User: A patch of strands, loops and helices on a PqqD family protein from an Oscillospiraceae bacterium is covered by this antibody Fv. What holds it there?

Target: MKIKDTFVLSEIGGSYIVIPTGVETVDLNGMITLNETGYFMWNKMQNDITKDELIDEFLKEYNVDREVVSADIDEFVSSLKTIGAICE

Starting design: VH: QVQLVESGGGVVQPGRSLRLSCAASGFTFSNYYMHWVRQAPGKGLEWVAVMSGDGSTTDYVDSVKGRFTISRDNSKNTLYLQMNRLRAEDTAVYYCARSVPIIDINTGKVRNSGMDVWGQGTTVTVSS VL: DIQMTQSPSSLSASVGDRVTITCRASQGIDFFLGWYQQKPGKAPKRLIYAAAILQSGVPSRFSGSGSGTEFTLTISSVQPEDFVTYYCLQDDSYPWTFGGGTKVEIK

Predicted structure:
Amino acid sequence: MKIKDTFVLSEIGGSYIVIPTGVETVDLNGMITLNETGYFMWNKMQNDITKDELIDEFLKEYNVDREVVSADIDEFVSSLKTIGAICE
Amino acid sequence: QVQLVESGGGVVQPGRSLRLSCAASGFTFSNYYMHWVRQAPGKGLEWVAVMSGDGSTTDYVDSVKGRFTISRDNSKNTLYLQMNRLRAEDTAVYYCARSVPIIDINTGKVRNSGMDVWGQGTTVTVSS
Amino acid sequence: DIQMTQSPSSLSASVGDRVTITCRASQGIDFFLGWYQQKPGKAPKRLIYAAAILQSGVPSRFSGSGSGTEFTLTISSVQPEDFVTYYCLQDDSYPWTFGGGTKVEIK
Repeated sequence: MKIKDTFVLSEIGGSYIVIPTGVETVDLNGMITLNETGYFMWNKMQNDITKDELIDEFLKEYNVDREVVSADIDEFVSSLKTIGAICE
Repeated sequence: QVQLVESGGGVVQPGRSLRLSCAASGFTFSNYYMHWVRQAPGKGLEWVAVMSGDGSTTDYVDSVKGRFTISRDNSKNTLYLQMNRLRAEDTAVYYCARSVPIIDINTGKVRNSGMDVWGQGTTVTVSS
Repeated sequence: DIQMTQSPSSLSASVGDRVTITCRASQGIDFFLGWYQQKPGKAPKRLIYAAAILQSGVPSRFSGSGSGTEFTLTISSVQPEDFVTYYCLQDDSYPWTFGGGTKVEIK
């Protein structure tokens, strides 16, 4: 899993905003906001990473159950697929 | 090319009605919230009204509530502003504008941000 | 309703000057602030959205900063075409409200 490089992240006043660029603006001409954990996952997905590797990265930084992390990742990845932000 | 073109402005007496139109092209009109903004001669900008892409949600500035009605026909790519009981203070250039979505990816909540495309405006003059 | 206090209402500058325009919101609006330029007889044009994001096709001499209640538009080196009027807009809640405008005049 890897996020497309046509989606650019900015931090503004403690908020995380993603902007589609170039060809992505044909279908999505707007902004995407991330919460803190979304920002964490976004950064880890700038290079190709498996779900298991992303879980392991998450557990290094947060004291949470693996099952909870797995569900949060599935929801986040599903949202990224819906907006077309993931490379296969 | 994304384009908005207003029409229907004119000179009318107080108490009369006008209907403004805004023709949209170059984008999927039904996906976008649309707005009316006005500017009185020598004055600043005033937001007037908004309508959601499917037409289900509207809002207005207080000074026009009950007198103005925003509407759209997505099959014609056209936004409308029905202006009833016009007053002298409604004299302005009226712009239509498109806003863009903001999507919270974690919650799926969608809201609108600013106005990225504007028409050139149509002039409404209300005088006796 | 959210009131936007824009200052100054006018300013004079020479070509090449750094220009700073401010907007203050009557309540917190996070990053929901845009900056618009209007040339005489023309429709407004969006320069900045989300307080600091440059609109595609807008020159890099324009920048925005701030969050919450205090926001700034900066023109790093004013060009001849920049001597026009600027407005901020809060888009946090309806009714959306503009600042009173700033006219930038040539000195």

Advisor: All structures and outcomes here are computational estimates, with nothing measured. Numbering runs sequentially along each chain.

In CDR-H3, VH Pro101, Ile103 and Ile105 form backbone hydrogen bonds with the target strand at Met31 and Thr33. VH Ile105 also nestles among target Ile32, Leu34, Phe76, Ser79, Leu80 and Ile83, while VH Asn106 hydrogen-bonds to target Asn35. VL covers target Ile12, Ser15, Ile17, Ile19 and Met31.

User: What happens with VH p.Ile102Trp, p.Ile103Pro and p.Ile105Leu, plus VL p.Ile53Phe?

Advisor: Predicted affinity falls, and the starting design stays. The variant has no reliable pose, so explanations are inferences. VH Ile103 makes backbone hydrogen bonds with target Met31 and Thr33, and proline lacks the amide hydrogen such pairing needs.

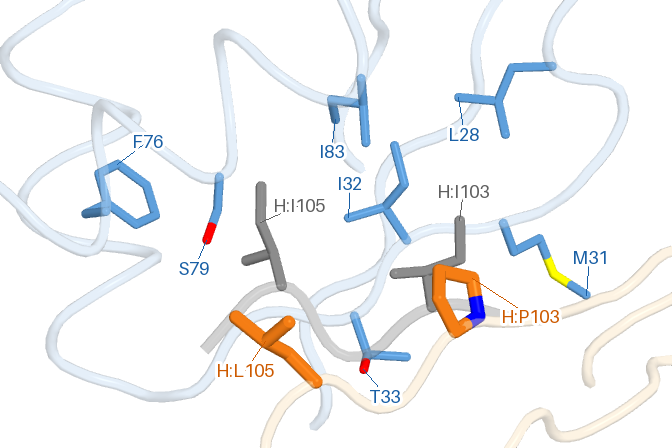
VH p.Ile105Leu and p.Ile103Pro are overlaid on the earlier pose near target Met31, Thr33 and Phe76, with old side chains gray, new ones orange and target residues blue. Here and below, any dashes link polar atoms that lie close in one sampled model; the description keeps to bonds found in a majority of the models.

User: And VH p.Ile102Trp and p.Asp104Gln with VL p.Phe31Leu?

Advisor: These are expected to reduce affinity, and no dependable pose emerges. Tryptophan may be too bulky where VH Ile102 meets target Met31, and leucine removes the VL ring lying on target Ser15 and Ile17.

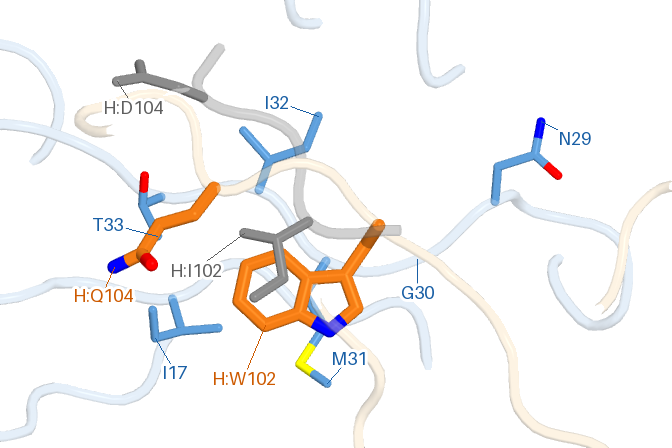
VH p.Ile102Trp and p.Asp104Gln appear near target Met31, Ile32 and Thr33.

User: How about VH p.Tyr33Asp, p.Thr57Ser and p.Ile102Val?

Advisor: Predicted affinity rises sharply, making this the best design so far. VH Val102 still touches target Met31, and VL Tyr49 gains contact with target Ile19. VH positions 33 and 57 make no lasting target contact before or after. The smaller valine may let the surfaces settle together, but the contacts hardly explain so large a gain.

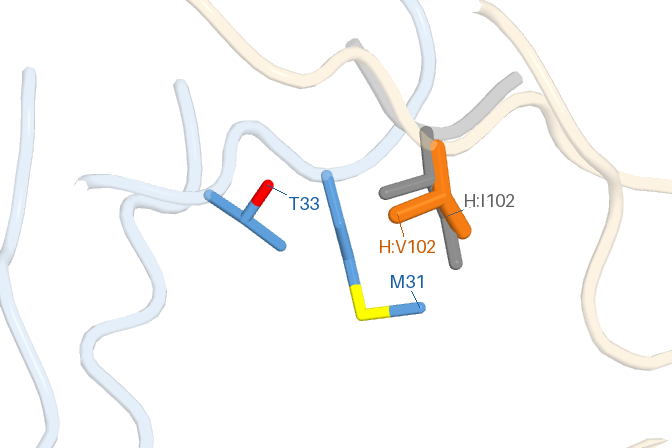
VH p.Ile102Val is shown beside target Met31 and Thr33.

User: On that background, what about VH p.Asn31Ser, p.Tyr32Asn, p.Val100Met and p.Ile105Leu?

Advisor: The variant comes out ahead in the prediction, and all four are carried forward. The longer VH Met100 reaches target Met31 as well as Gly30. VH Leu105 keeps the backbone hydrogen bonds and picks up target Ile83, which isoleucine no longer reaches in the preceding design. VL Phe31 and Ile53 add contacts with target Met31 and Ile17, respectively. Fuller hydrophobic packing is a plausible cause, since VH positions 31 and 32 have little or no target contact.

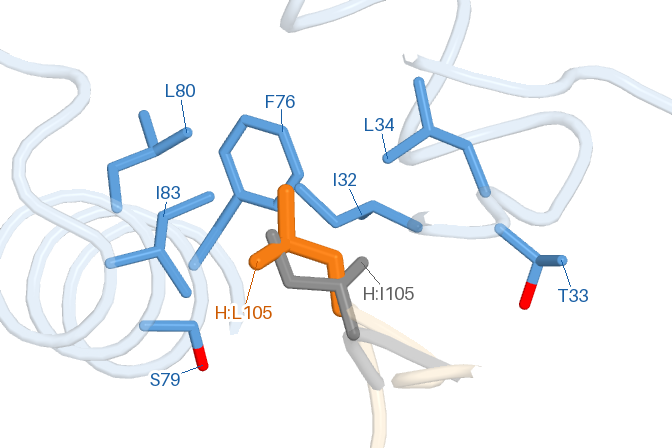
VH p.Ile105Leu sits among target Ile32, Leu34, Phe76, Leu80 and Ile83.

User: What do VH p.Asp104Asn and p.Ser113Tyr do with VL p.Phe31Tyr?

Advisor: They are expected to hurt badly. VL Phe31 rests on target Ser15, Ile17 and Met31, a largely nonpolar spot that may not suit a hydroxyl. VH Ser113 only grazes target Met31, but tyrosine needs much more room. With no trustworthy pose, both ideas are tentative.

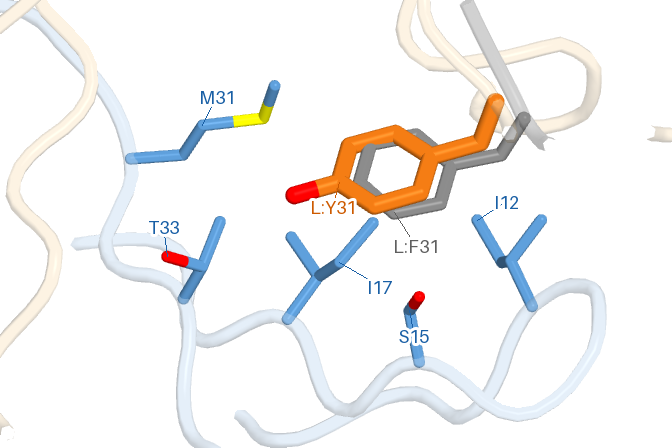
VL p.Phe31Tyr is drawn with target Ser15, Ile17 and Met31.

User: Take VH p.Pro101Val, p.Asp104Glu and p.Leu105Pro.

Advisor: Predicted affinity falls steeply, and the pose becomes uncertain. Proline at VH 105 cannot donate a backbone hydrogen bond, which probably disturbs pairing with target Thr33. Replacing VH Pro101 may also loosen the loop over target Asn29 and Gly30.

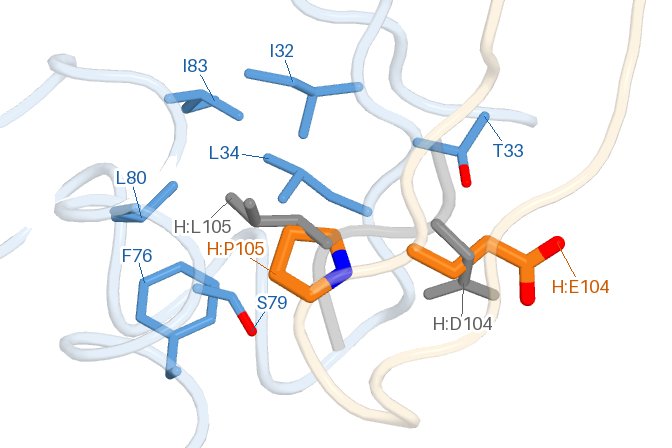
VH p.Leu105Pro and p.Asp104Glu are shown near target Thr33, Leu34 and Phe76.

User: What about VH p.Ser99Asp, p.Val102Tyr and p.Asp104Leu?

Advisor: This variant comes out far behind in the prediction, without a credible pose. VH Ser99 and Asp104 only brush target Asn29 and Thr33, respectively, whereas VH Val102 presses on target Met31. Both tryptophan and tyrosine at VH 102 accompany setbacks, suggesting limited space, though neither is tested alone.

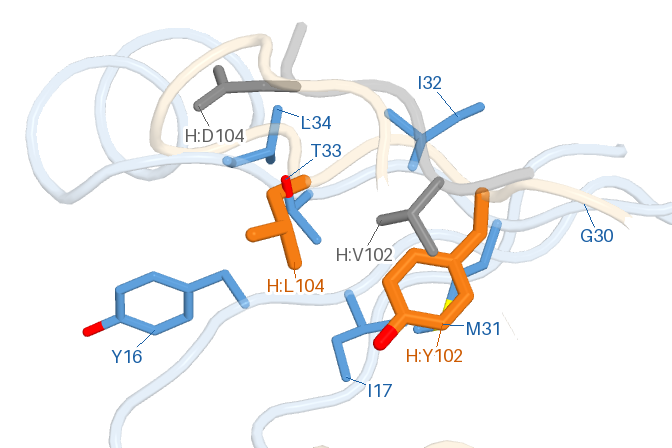
VH p.Val102Tyr and p.Asp104Leu are superimposed on the earlier pose by target Ile17, Met31 and Thr33.

User: And VL p.Phe31His, p.Tyr49Val and p.Ile53Phe?

Advisor: They are expected to reduce affinity greatly. The original residues together cover target Ile12, Ser15, Ile17, Ile19 and Met31. Histidine is more polar, valine shorter and phenylalanine bulkier than what each replaces, so the hydrophobic fit may suffer, although no firm pose confirms it.

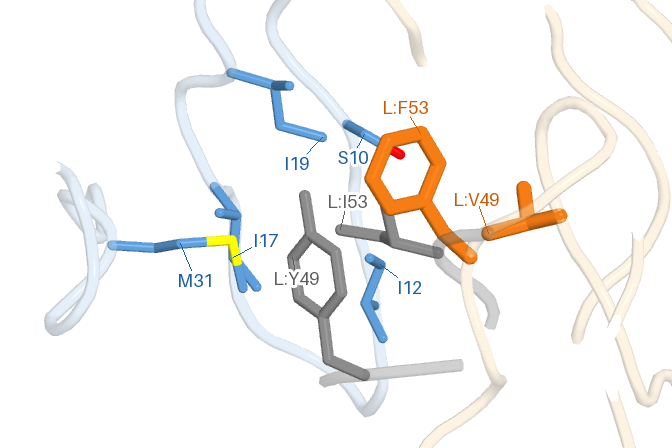
VL p.Ile53Phe and p.Tyr49Val appear with target Ile12, Ile17, Ile19 and Met31.

User: How do VH p.Met100Trp and p.Asp104Ser fare with VL p.Asp91Asn?

Advisor: Predicted affinity falls a long way, leaving no convincing pose. Flexible VH Met100 lies against target Gly30 and Met31, where a broad, rigid ring may not fit. The aspartates have little or no target contact, but could support the loops' shape.

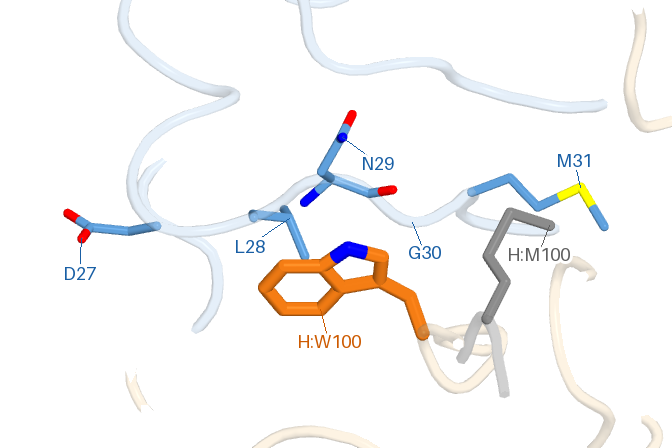
VH p.Met100Trp is shown by target Asn29, Gly30 and Met31.

User: Consider VH p.Pro101Gly, p.Asp104Glu and p.Leu105Asn with VL p.Phe31Ile.

Advisor: The combination is expected to hurt severely, and its placement is unresolved. Asparagine offers a polar amide to the hydrophobic pocket around target Leu34 and Phe76 that VH Leu105 fills. Glycine may slacken CDR-H3, and VL loses its ring against target Ile17.

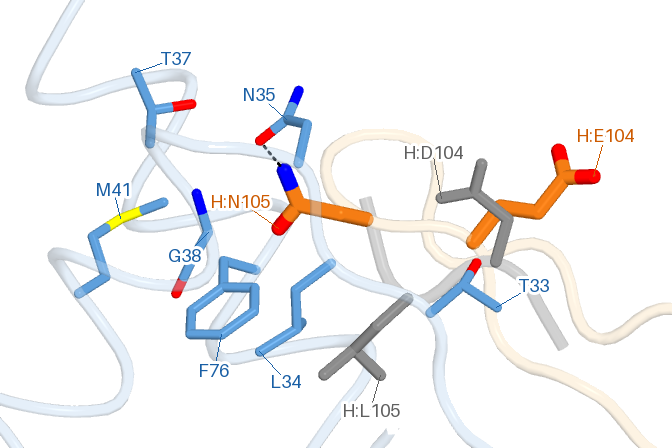
VH p.Leu105Asn and p.Asp104Glu are drawn near target Thr33, Leu34 and Phe76.

User: What of VH p.Ser99Asn, p.Met100Gln and p.Ile103Glu?

Advisor: The variant lands well behind in the prediction, with no settled pose. Two nonpolar side chains beside target Met31 become polar or charged. Glutamate can in principle keep the backbone bonds of VH Ile103, so the cost may lie in shedding water from these new groups.

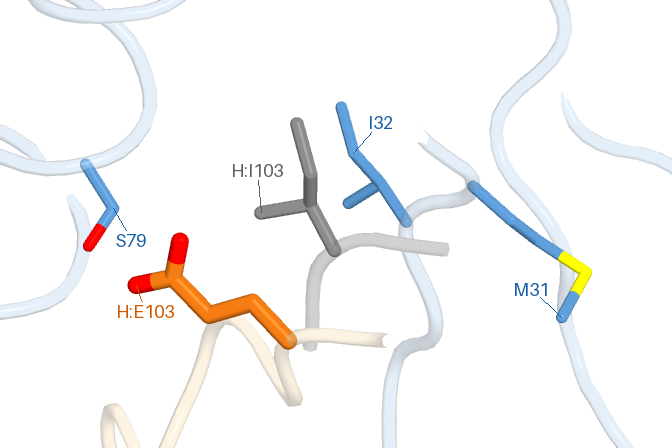
VH p.Ile103Glu appears with target Met31, Ile32 and Ser79.

User: And VH p.Ser99Asp and p.Asn106Gln with VL p.Ala50Gly?

Advisor: These are expected to enhance affinity, and the variant becomes the best design so far. VH Gln106 keeps the hydrogen bonds to the side chain and backbone of target Asn35, and with its extra methylene also reaches target Phe76. VH Asp99 makes a backbone hydrogen bond to target Asn29, which serine only skims, so aspartate's earlier setback may reflect its companions. The additions seem to outweigh the losses: VL Gly50 has only faint contact with target Ile12 and Met31, and VL Ile53 leaves target Ile17.

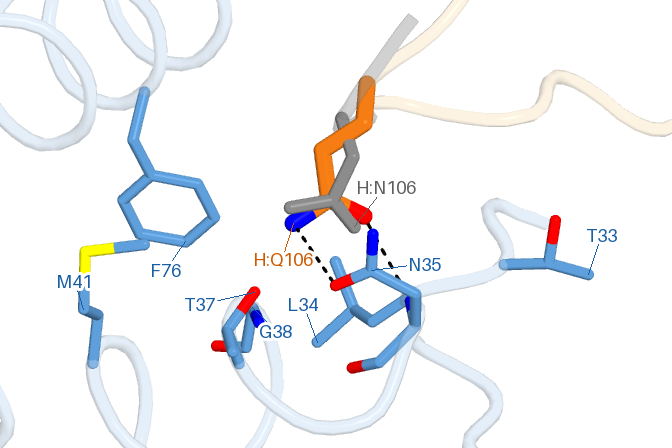
VH p.Asn106Gln is shown among target Asn35, Thr37 and Phe76.

User: From there, what about VH p.Thr58Ser and p.Gln106Asn with VL p.Gly50Ala?

Advisor: Predicted affinity falls. VH Asn106 still bonds to target Asn35 but loses target Phe76. VL Ala50 regains its packing on target Met31 and VL Ala52 meets target Ile12, apparently without compensating. VH 58 stays out of steady contact.

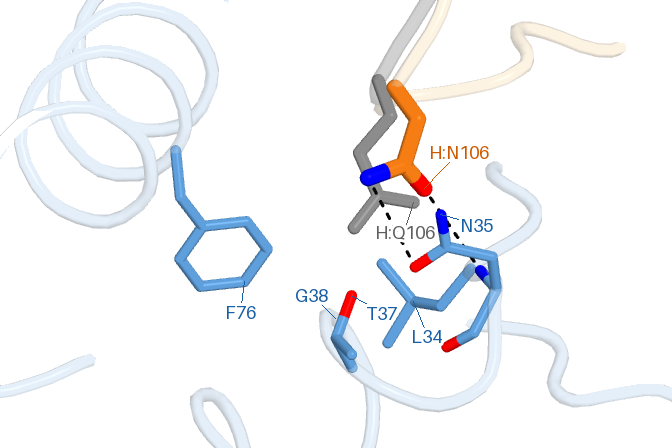
VH p.Gln106Asn is drawn beside target Asn35 and Phe76.

User: What about VH p.Asp99Ser and p.Gln106Asn with VL p.Asp30Arg?

Advisor: This comes out behind in the prediction. VH 99 loses its hydrogen bond to target Asn29, and VH 106 its contact with target Phe76. Neither residue at VL 30 engages the target steadily. VL Gly50 is still present, so it does not secure the earlier gain in this setting.

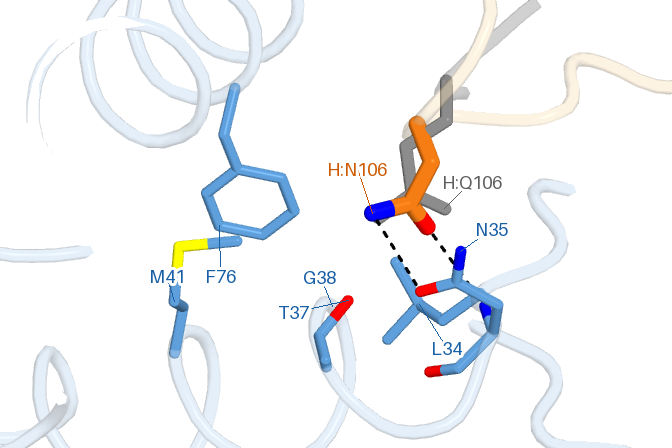
VH p.Gln106Asn appears near target Leu34, Asn35 and Phe76.

User: And VH p.Gln106Asn and p.Asn112Phe with VL p.Gly50Ala?

Advisor: They are expected to reduce affinity. VH 106 again falls short of target Phe76, and VH Arg98 and Asp99 lose their hold on target Asn29. VH Phe112 finds no stable target contact, though VL Ala50 meets target Met31.

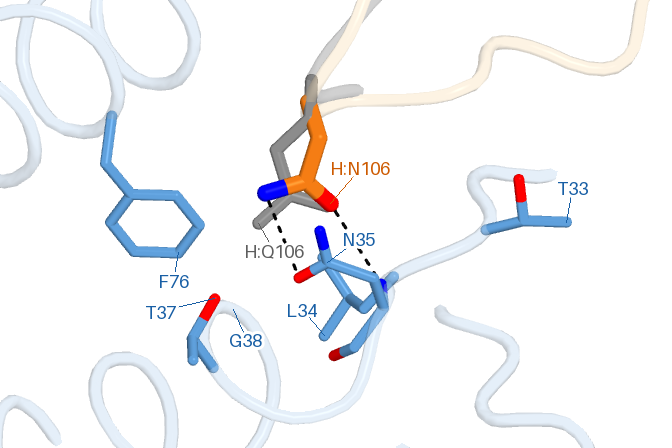
VH p.Gln106Asn is shown with target Thr33, Asn35 and Phe76.

User: How does VH p.Gln106Asn fare with VL p.Asp30Arg and p.Gly50Ala?

Advisor: The set is expected to hurt. VL Ala50 restores packing on target Met31, VL Arg30 makes no persistent contact, and VH Asn106 gives up target Phe76. Every return to asparagine shares that loss and fares worse, which points to glutamine's reach, although no variant isolates it.

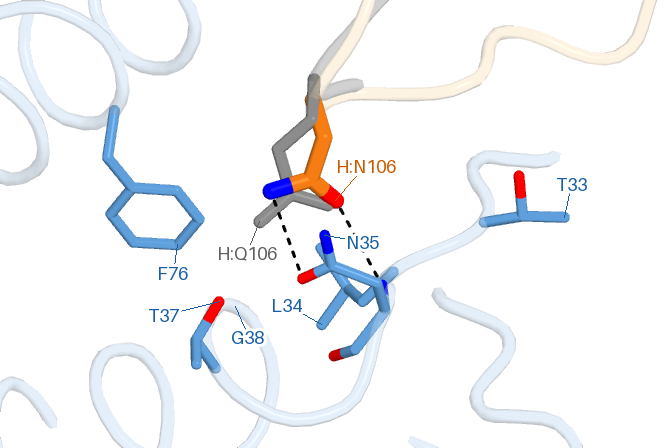
VH p.Gln106Asn is pictured by target Asn35, Gly38 and Phe76.

User: Which design is best overall, and what does this target want?

Advisor: It is the variant that adds VH p.Ser99Asp, p.Asn106Gln and VL p.Ala50Gly to the earlier VH p.Asn31Ser, p.Tyr32Asn, p.Tyr33Asp, p.Thr57Ser, p.Val100Met, p.Ile102Val and p.Ile105Leu. Its predicted affinity is far above the start's, with moderate confidence in the modelled interface.

Final design: VH: QVQLVESGGGVVQPGRSLRLSCAASGFTFSSNDMHWVRQAPGKGLEWVAVMSGDGSSTDYVDSVKGRFTISRDNSKNTLYLQMNRLRAEDTAVYYCARDMPVIDLQTGKVRNSGMDVWGQGTTVTVSS VL: DIQMTQSPSSLSASVGDRVTITCRASQGIDFFLGWYQQKPGKAPKRLIYGAAILQSGVPSRFSGSGSGTEFTLTISSVQPEDFVTYYCLQDDSYPWTFGGGTKVEIK

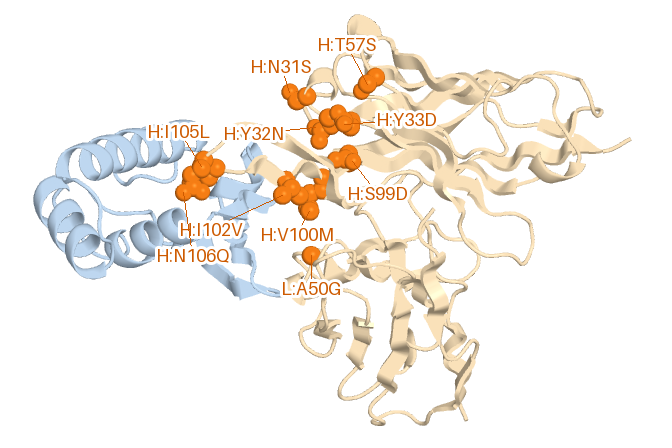
The whole final complex shows the target in pale blue, the binder in pale orange and side chains that differ from the start as orange spheres.

The predictions favor a CDR-H3 that pairs with target Met31 and Thr33 through the backbone of VH Pro101, Ile103 and Leu105. Around that pairing, they favor flexible methionine at VH 100 and compact valine at VH 102 against target Met31, and leucine at VH 105 in the pocket of target Ile32, Leu34, Phe76 and Ile83. At the edges, VH Asp99 bonds to target Asn29, and VH Gln106 spans target Asn35 and Phe76. VL Phe31, Tyr49 and Ile53 supply nonpolar cover for target Ile12, Ile17, Ile19 and Met31.

With the caution that mutations always come in groups, the predictions argue against proline at VH 103 or 105, large rings at VH 100 or 102, polar replacements at VH 100, 103 or 105, shortening VH Gln106, and disturbing those three VL residues. Every variant replacing VH Asp104 also falls behind, so it is safest kept despite its slight contact.